The starting design is a 64-residue helical minibinder set against an ECF-subfamily RNA polymerase sigma-70 factor from Ectothiorhodospiraceae.

Target sequence: MQSLRTRITAEIPHLRRYARALAGCPEEADDLVQGCLERALKNAQKWDPEKGLRSWLFRILHNNHVSRRRSVDRELSFRRHFREPDSVAAGQEVSTELDGVRAAMAELPEEHRNALLLVAVEGFTYEEASEVLSVPVGTLRSRLSRAREALRAKTNGATAETVERGAE

Starting binder: MSPEIEQLMFLLRVKRVLQPDAADPESPEFKKAKRAFDRLYDIVEERGITDPAEVARRWRELLR

Backbone model:
Amino acid sequence: MQSLRTRITAEIPHLRRYARALAGCPEEADDLVQGCLERALKNAQKWDPEKGLRSWLFRILHNNHVSRRRSVDRELSFRRHFREPDSVAAGQEVSTELDGVRAAMAELPEEHRNALLLVAVEGFTYEEASEVLSVPVGTLRSRLSRAREALRAKTNGATAETVERGAE
Amino acid sequence: MSPEIEQLMFLLRVKRVLQPDAADPESPEFKKAKRAFDRLYDIVEERGITDPAEVARRWRELLR
């Protein structure tokens, strides 16, 4: 028989990887996860077993992050997480395509980036992600649409510059 | 897991979602890619993989 604690423990790796993307450093990410776990266990009676445990936990994690986001350090940590490394590893072809995605991710507004991470990386449905972020699903869909548009424009922009250079 | 390898996996996942067939969370292609990503993440962390080319190769294999 799995207890709620056992089920929550199984979600810790997923919470940690999202927290690292939010916080940009392992220590702050661990603090976010610890705070999430403490609040979840304290409020276990409020969780509806017919709803997703994962979306409930991620909402707690996200709310803790938002309450701390007035810190300048959170913004700097996020920029560090998605900054270009000093050197590009082996696999030059893969790295070149991904450089455009990396740069575009770093330039997204935080709310658009968070919507993209929940859906694209964590695999939430639109409804689940909208619950995590506490926004209407229409707002979530708009944020995702704009995030995708911005990412595509960055990769297309690099292609357009190449063509323009050749025309001179 | 190193931050560089984690970032690579996130970027590979994001690039997949930009493709129309896997953009909709309700689609079979999205769900397949999500399972592939979760499996890749577990393998990389469990085995301590640090070679970006191996990560990208395993990603493609898991997507098949």

Every structure and binding outcome here is a computed prediction, not a measurement.

The binder's first helix lays F10, L11, V14, V17 and L18 along a largely hydrophobic target surface that includes L98, V101, M105, A120, V121 and L151. The following loop reaches target Y126 and R148, and the second helix rests near target V119 to G123. Binder E6, K15 and D38 form salt bridges with target R20, E97 and R17, respectively.

Binder L18, at the end of the first helix, lies against target R148 and L151, its backbone hydrogen-bonded to R152. Does the L18Y design lose predicted affinity? Yes, it does. Tyrosine keeps the backbone bond and adds a hydrogen bond to target T155, but leaves R148. The site may suit a compact aliphatic side chain better than a ring.

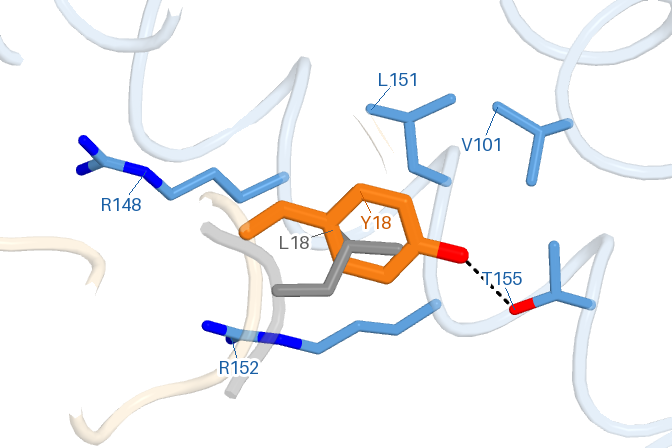
L18Y beside target R148, L151, R152 and T155, with the old side chain gray, the new one orange and target residues blue. Here and below, any dashes link polar atoms that lie close in one sampled model; the text follows the consensus of the predictions, so the two can differ.

Binder L8, in the first helix, only grazes target L98. Does L8V gain or lose predicted affinity against the starting design? Neither; it stays about the same. Valine settles against L98, and binder F10 exchanges target R17 for M105 and L117. This peripheral position seems to accept a smaller side chain, but the substitution is not kept.

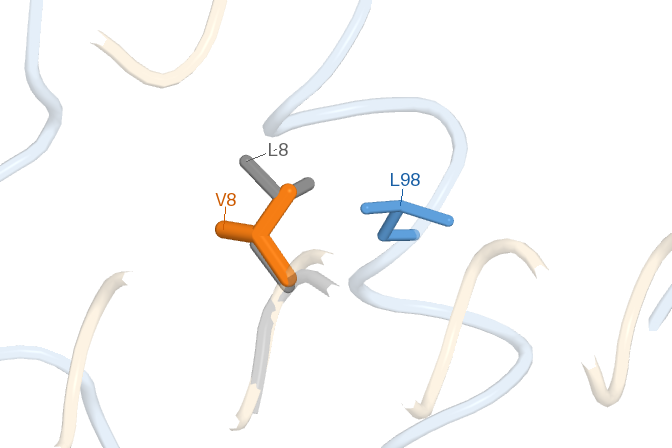
L8V next to target L98.

One turn along, binder L11 sits among target L98, V101 and R102. Would L11W damage the interface? Yes, binding is predicted to suffer. The binder can no longer be placed reliably, so there are no new contacts to read. A reasonable inference is that the indole is too large for the space leucine fills.

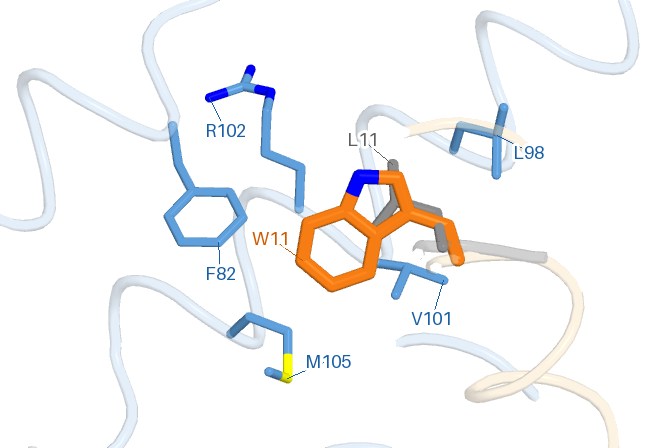
L11W among target F82, L98, V101, R102 and M105.

L11F/P25Y/F37A changes that same leucine, the loop proline touching target Y126, and a second-helix phenylalanine touching target R17 and V121. Does it make the modeled binder bind better? No, it is predicted to bind worse. F11 additionally reaches target F82 and Y25 gains a backbone hydrogen bond with Y126, while A37 loses hold of the target. Removing that ring may be costly, but the three effects cannot be separated.

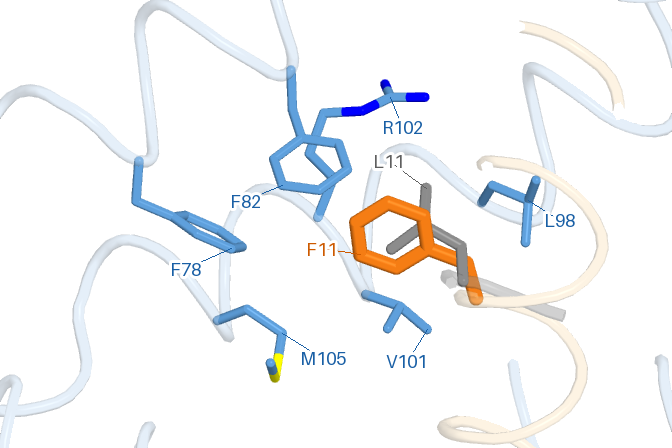
L11F with target F78, F82, L98, V101 and R102.

In the first helix, binder F10 contacts target R17, A21 and V121, while binder R13 lies over A120 and V121 and hydrogen-bonds to the A120 backbone. Is F10I/R13W tolerated without loss of predicted affinity? No, some is lost, and the bound arrangement becomes uncertain. Either the missing ring at position 10 or the added bulk at 13 could be responsible.

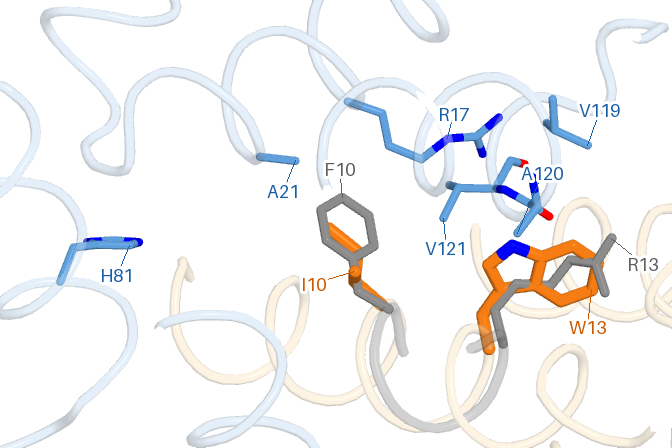
F10I and R13W near target R17, A21, A120 and V121.

K15E reverses the charge of the first-helix lysine paired with target E97. Does this design lose predicted affinity? No, it gains, and becomes the best design so far. Glutamate lies against target L98 and V101, though its negative charge is close to E97. The new packing may help, but the contacts do not really explain why giving up a salt bridge pays.

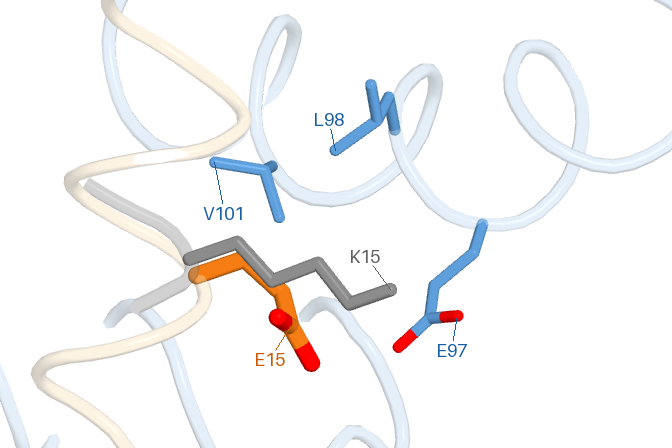
K15E beside target E97, L98 and V101.

In this K15E background, loop residue P25 rests on target V119 and Y126. Does P25I gain or lose predicted affinity? It loses a great deal, and no dependable bound structure emerges. Isoleucine is hydrophobic too, so the likelier loss is proline's compact ring, which restricts the backbone and may hold the loop in shape.

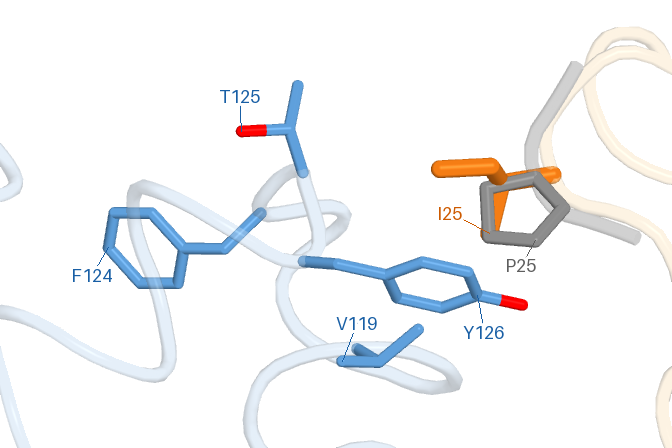
P25I against target V119, F124, T125 and Y126.

Along the first helix, binder E4 has no lasting partner, L8 skims target V94 and L98, and L18 meets target L151 and bonds through its backbone to R152. Would E4R/L8I/L18M harm the interface? Yes, modeled binding suffers. R4 brushes target D86 and S87, I8 brushes L98, and M18 extends its packing to R152 and T155. Methionine's flexibility might carry a cost, though no single substitution can be blamed.

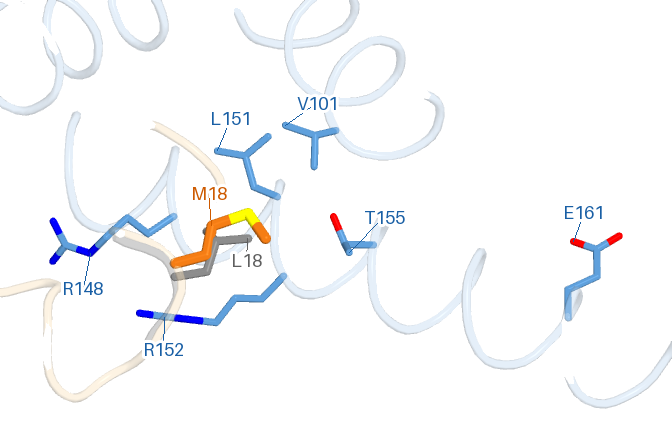
L18M with target R148, L151, R152 and T155.

Binder E15 still lies on target L98 and V101, near the like-charged E97. Does removing its charge with E15Y improve predicted binding? No, it makes it worse. Tyrosine touches all three target residues, and the second helix regains contacts with target G123 and R17. The contacts leave this loss unexplained.

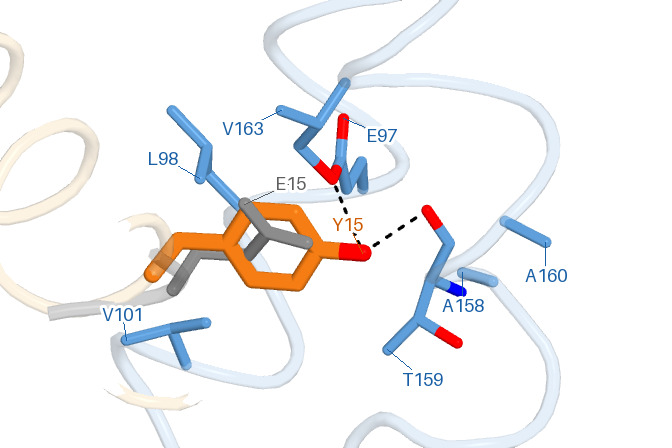
E15Y near target E97, L98 and V101.

Binder V14 points from the first helix toward target V101 and M105, while loop residue Q19 just reaches target A160. Is V14L/Q19H tolerated? Yes, and predicted affinity even improves, so both substitutions are carried forward. L14 touches target M105 and L116, H19 has no stable partner, and binder Y41 gains a hydrogen bond to target R20. Leucine plausibly fills the hydrophobic hollow more fully, although it is not tested alone.

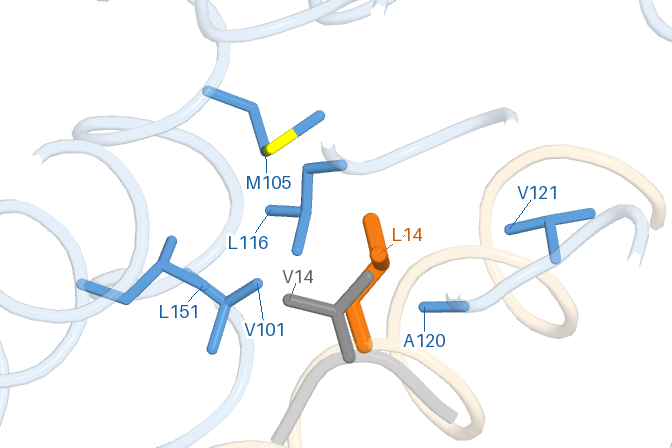
V14L among target V101, M105, L116 and V121.

Binder L11 now contacts target V101 and R102. On the second helix, K34 lies along target V121, E122 and G123, near the positive R17 and R54, and D38 pairs with that R17. Does L11I/K34W/D38W lose predicted affinity? Yes, by a wide margin, and the binder's placement is unresolved. The lost salt bridge, two bulky indoles and a beta-branched residue in the first helix could each contribute.

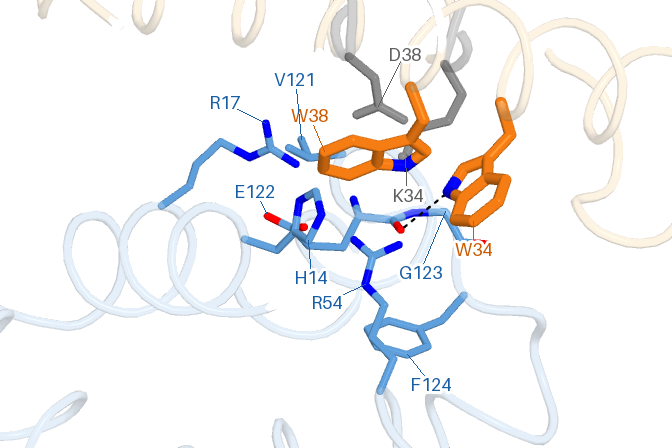
K34W and D38W facing target R17, R54, V121, E122 and G123.

L11F/F30L puts a ring where the binder meets target V101 and R102, and removes a second-helix ring from target V119 and A120. Does it gain or lose against the best design so far? It loses predicted affinity heavily, leaving no trustworthy picture of the complex. Both positions remain hydrophobic, which suggests that shape matters at one or both.

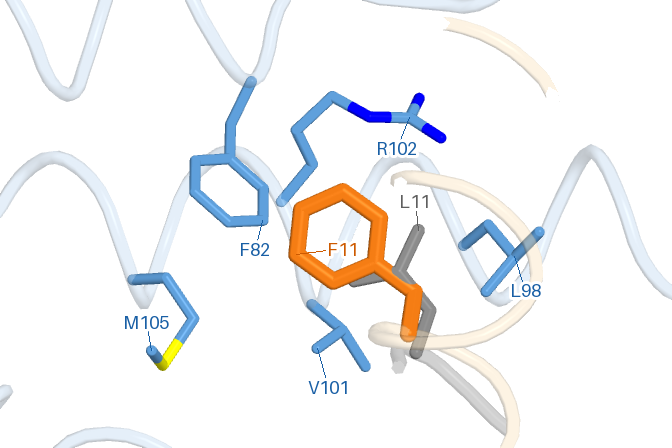
L11F surrounded by target F82, L98, V101, R102 and M105.

Binder E4 remains unpartnered, while R13 covers target A120 and V121 and bonds to the A120 backbone. Would E4R/R13M damage the interface? No, it is predicted to benefit binding, and the pair is kept. M13 touches A120 without the hydrogen bond, and R4 makes no consistent contact. An uncharged side chain may suit this nonpolar patch, though a longer-range charge effect from position 4 is also possible.

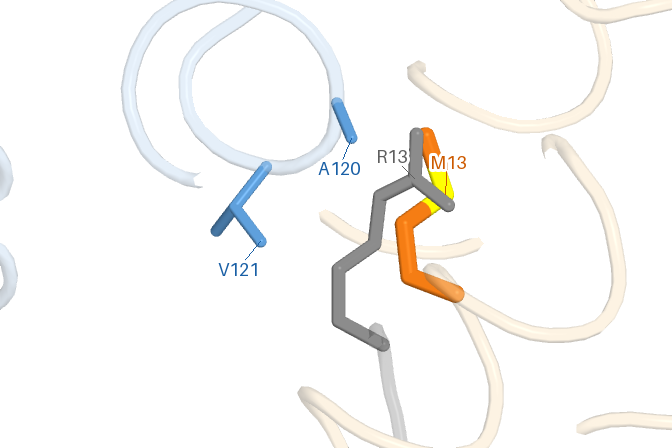
R13M over target A120 and V121.

In the binder's loop, the A23 backbone hydrogen-bonds to target R148, and P25 nestles against target V119, F124 and Y126. Does A23Y/P25Y make for better binding? No, computed binding is worse. Y23 keeps the backbone bond and adds a hydrogen bond to target R152, while Y25 spreads to A120 and L144 and bonds to R148. Binder M13 and F30 lose contacts, however, so the rings may gain their footing at their neighbors' expense.

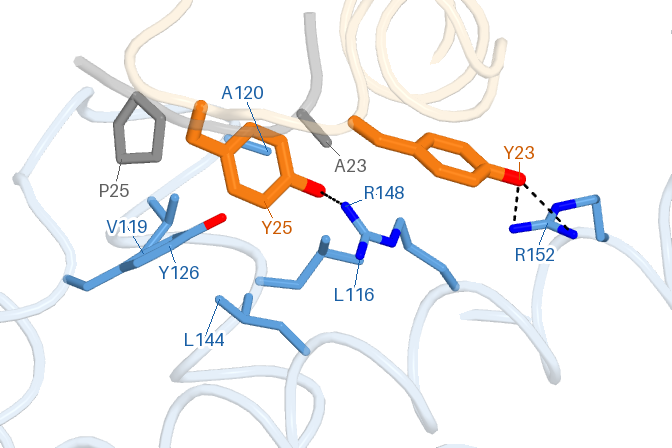
A23Y and P25Y with target V119, Y126, L144, R148 and R152.

Binder E15 by now only brushes target T159, and neither its neighbor R16 nor A53 in the third helix engages the target. Is E15R/R16Y/A53E tolerated? Yes, and expected affinity rises, making this the best design so far. R15 lies along target E97 and L98 and forms a salt bridge with E97, while Y16 and E53 find no regular partner. Combining charge pairing with packing is a plausible reason, but the other two substitutions may share the credit.

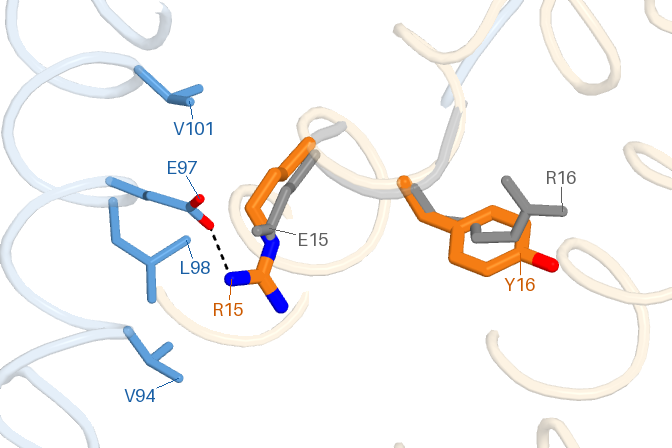
E15R and R16Y near target V94, E97, L98 and V101, with the old binder overlaid on the new pose.

Binder R4 now touches target V88, and L18 contacts target R148, L151 and R152. Does R4E/L18A lose predicted affinity? No, it is roughly preserved, though the pair is not adopted. E4 lets go of V88, while A18 retains L151 and the backbone bond to R152. Those may be the contacts that matter most at position 18, unless the two substitutions offset each other.

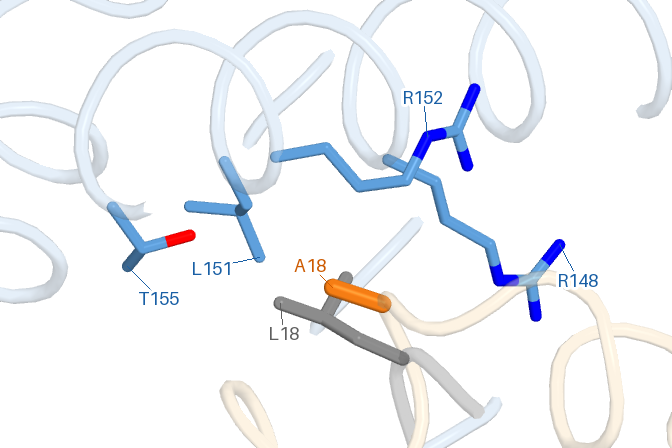
L18A beside target R148, L151, R152 and T155.

Back in the loop, binder P25 sits against target V119, F124, T125 and Y126, and binder E26 touches T125. Does P25W/E26N gain or lose predicted affinity? It loses sharply. W25 contacts target V119 and A120 and hydrogen-bonds to Y126, N26 disengages, and the binder shifts, breaking the bond from its A23 backbone to target R148. The indole probably cannot fit without displacing the loop, though E26N may contribute.

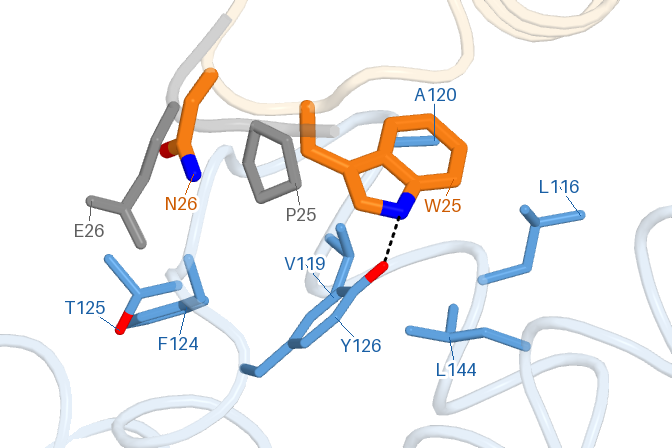
P25W and E26N with target V119, A120, T125 and Y126.

The best design overall carries E4R/R13M/V14L/K15R/R16Y/Q19H/A53E. It is predicted to bind far better than the start, with a confidently modeled interface.

Final binder: MSPRIEQLMFLLMLRYVLHPDAADPESPEFKKAKRAFDRLYDIVEERGITDPEEVARRWRELLR

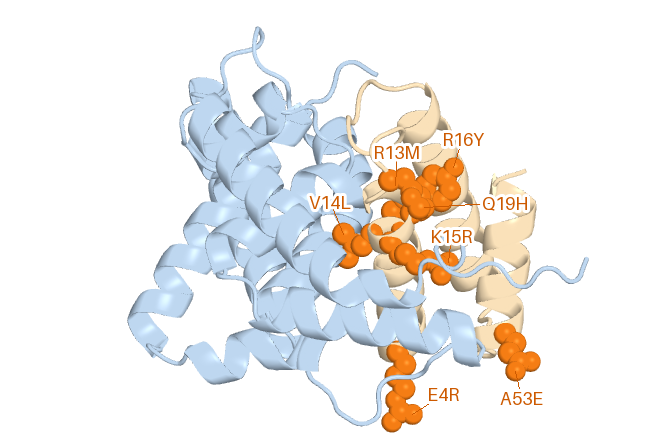
The whole final complex, with the target pale blue, the binder pale orange and side chains that differ from the start as orange spheres.

What, then, does this target want? The predictions favor a first helix with closely fitted hydrophobic side chains: F10 against target A21 and V121, L11 against L98 and V101, M13 over A120, and L14 reaching M105 and L116. Position 18 does well with leucine and its backbone bond to target R152, and may accept alanine. At position 15, the favored design has arginine paired with target E97, although glutamate's advantage over lysine shows that charge alone does not decide this site.

Beyond that helix, the predictions favor keeping proline at 25, the backbone bond from 23 to target R148, and phenylalanines at 30 and 37. Acidic residues at binder positions 6 and 38 complement target R20 and R17. Many of these preferences rest on combined substitutions, and position 6 is never varied.

The main thing to avoid is misplaced bulk. Every design that replaces binder L11 or P25 fares worse in the predictions, as do those with tyrosine at 15, 18 or 23 or tryptophan at 13, 34 or 38, even where the larger residue touches more of the target.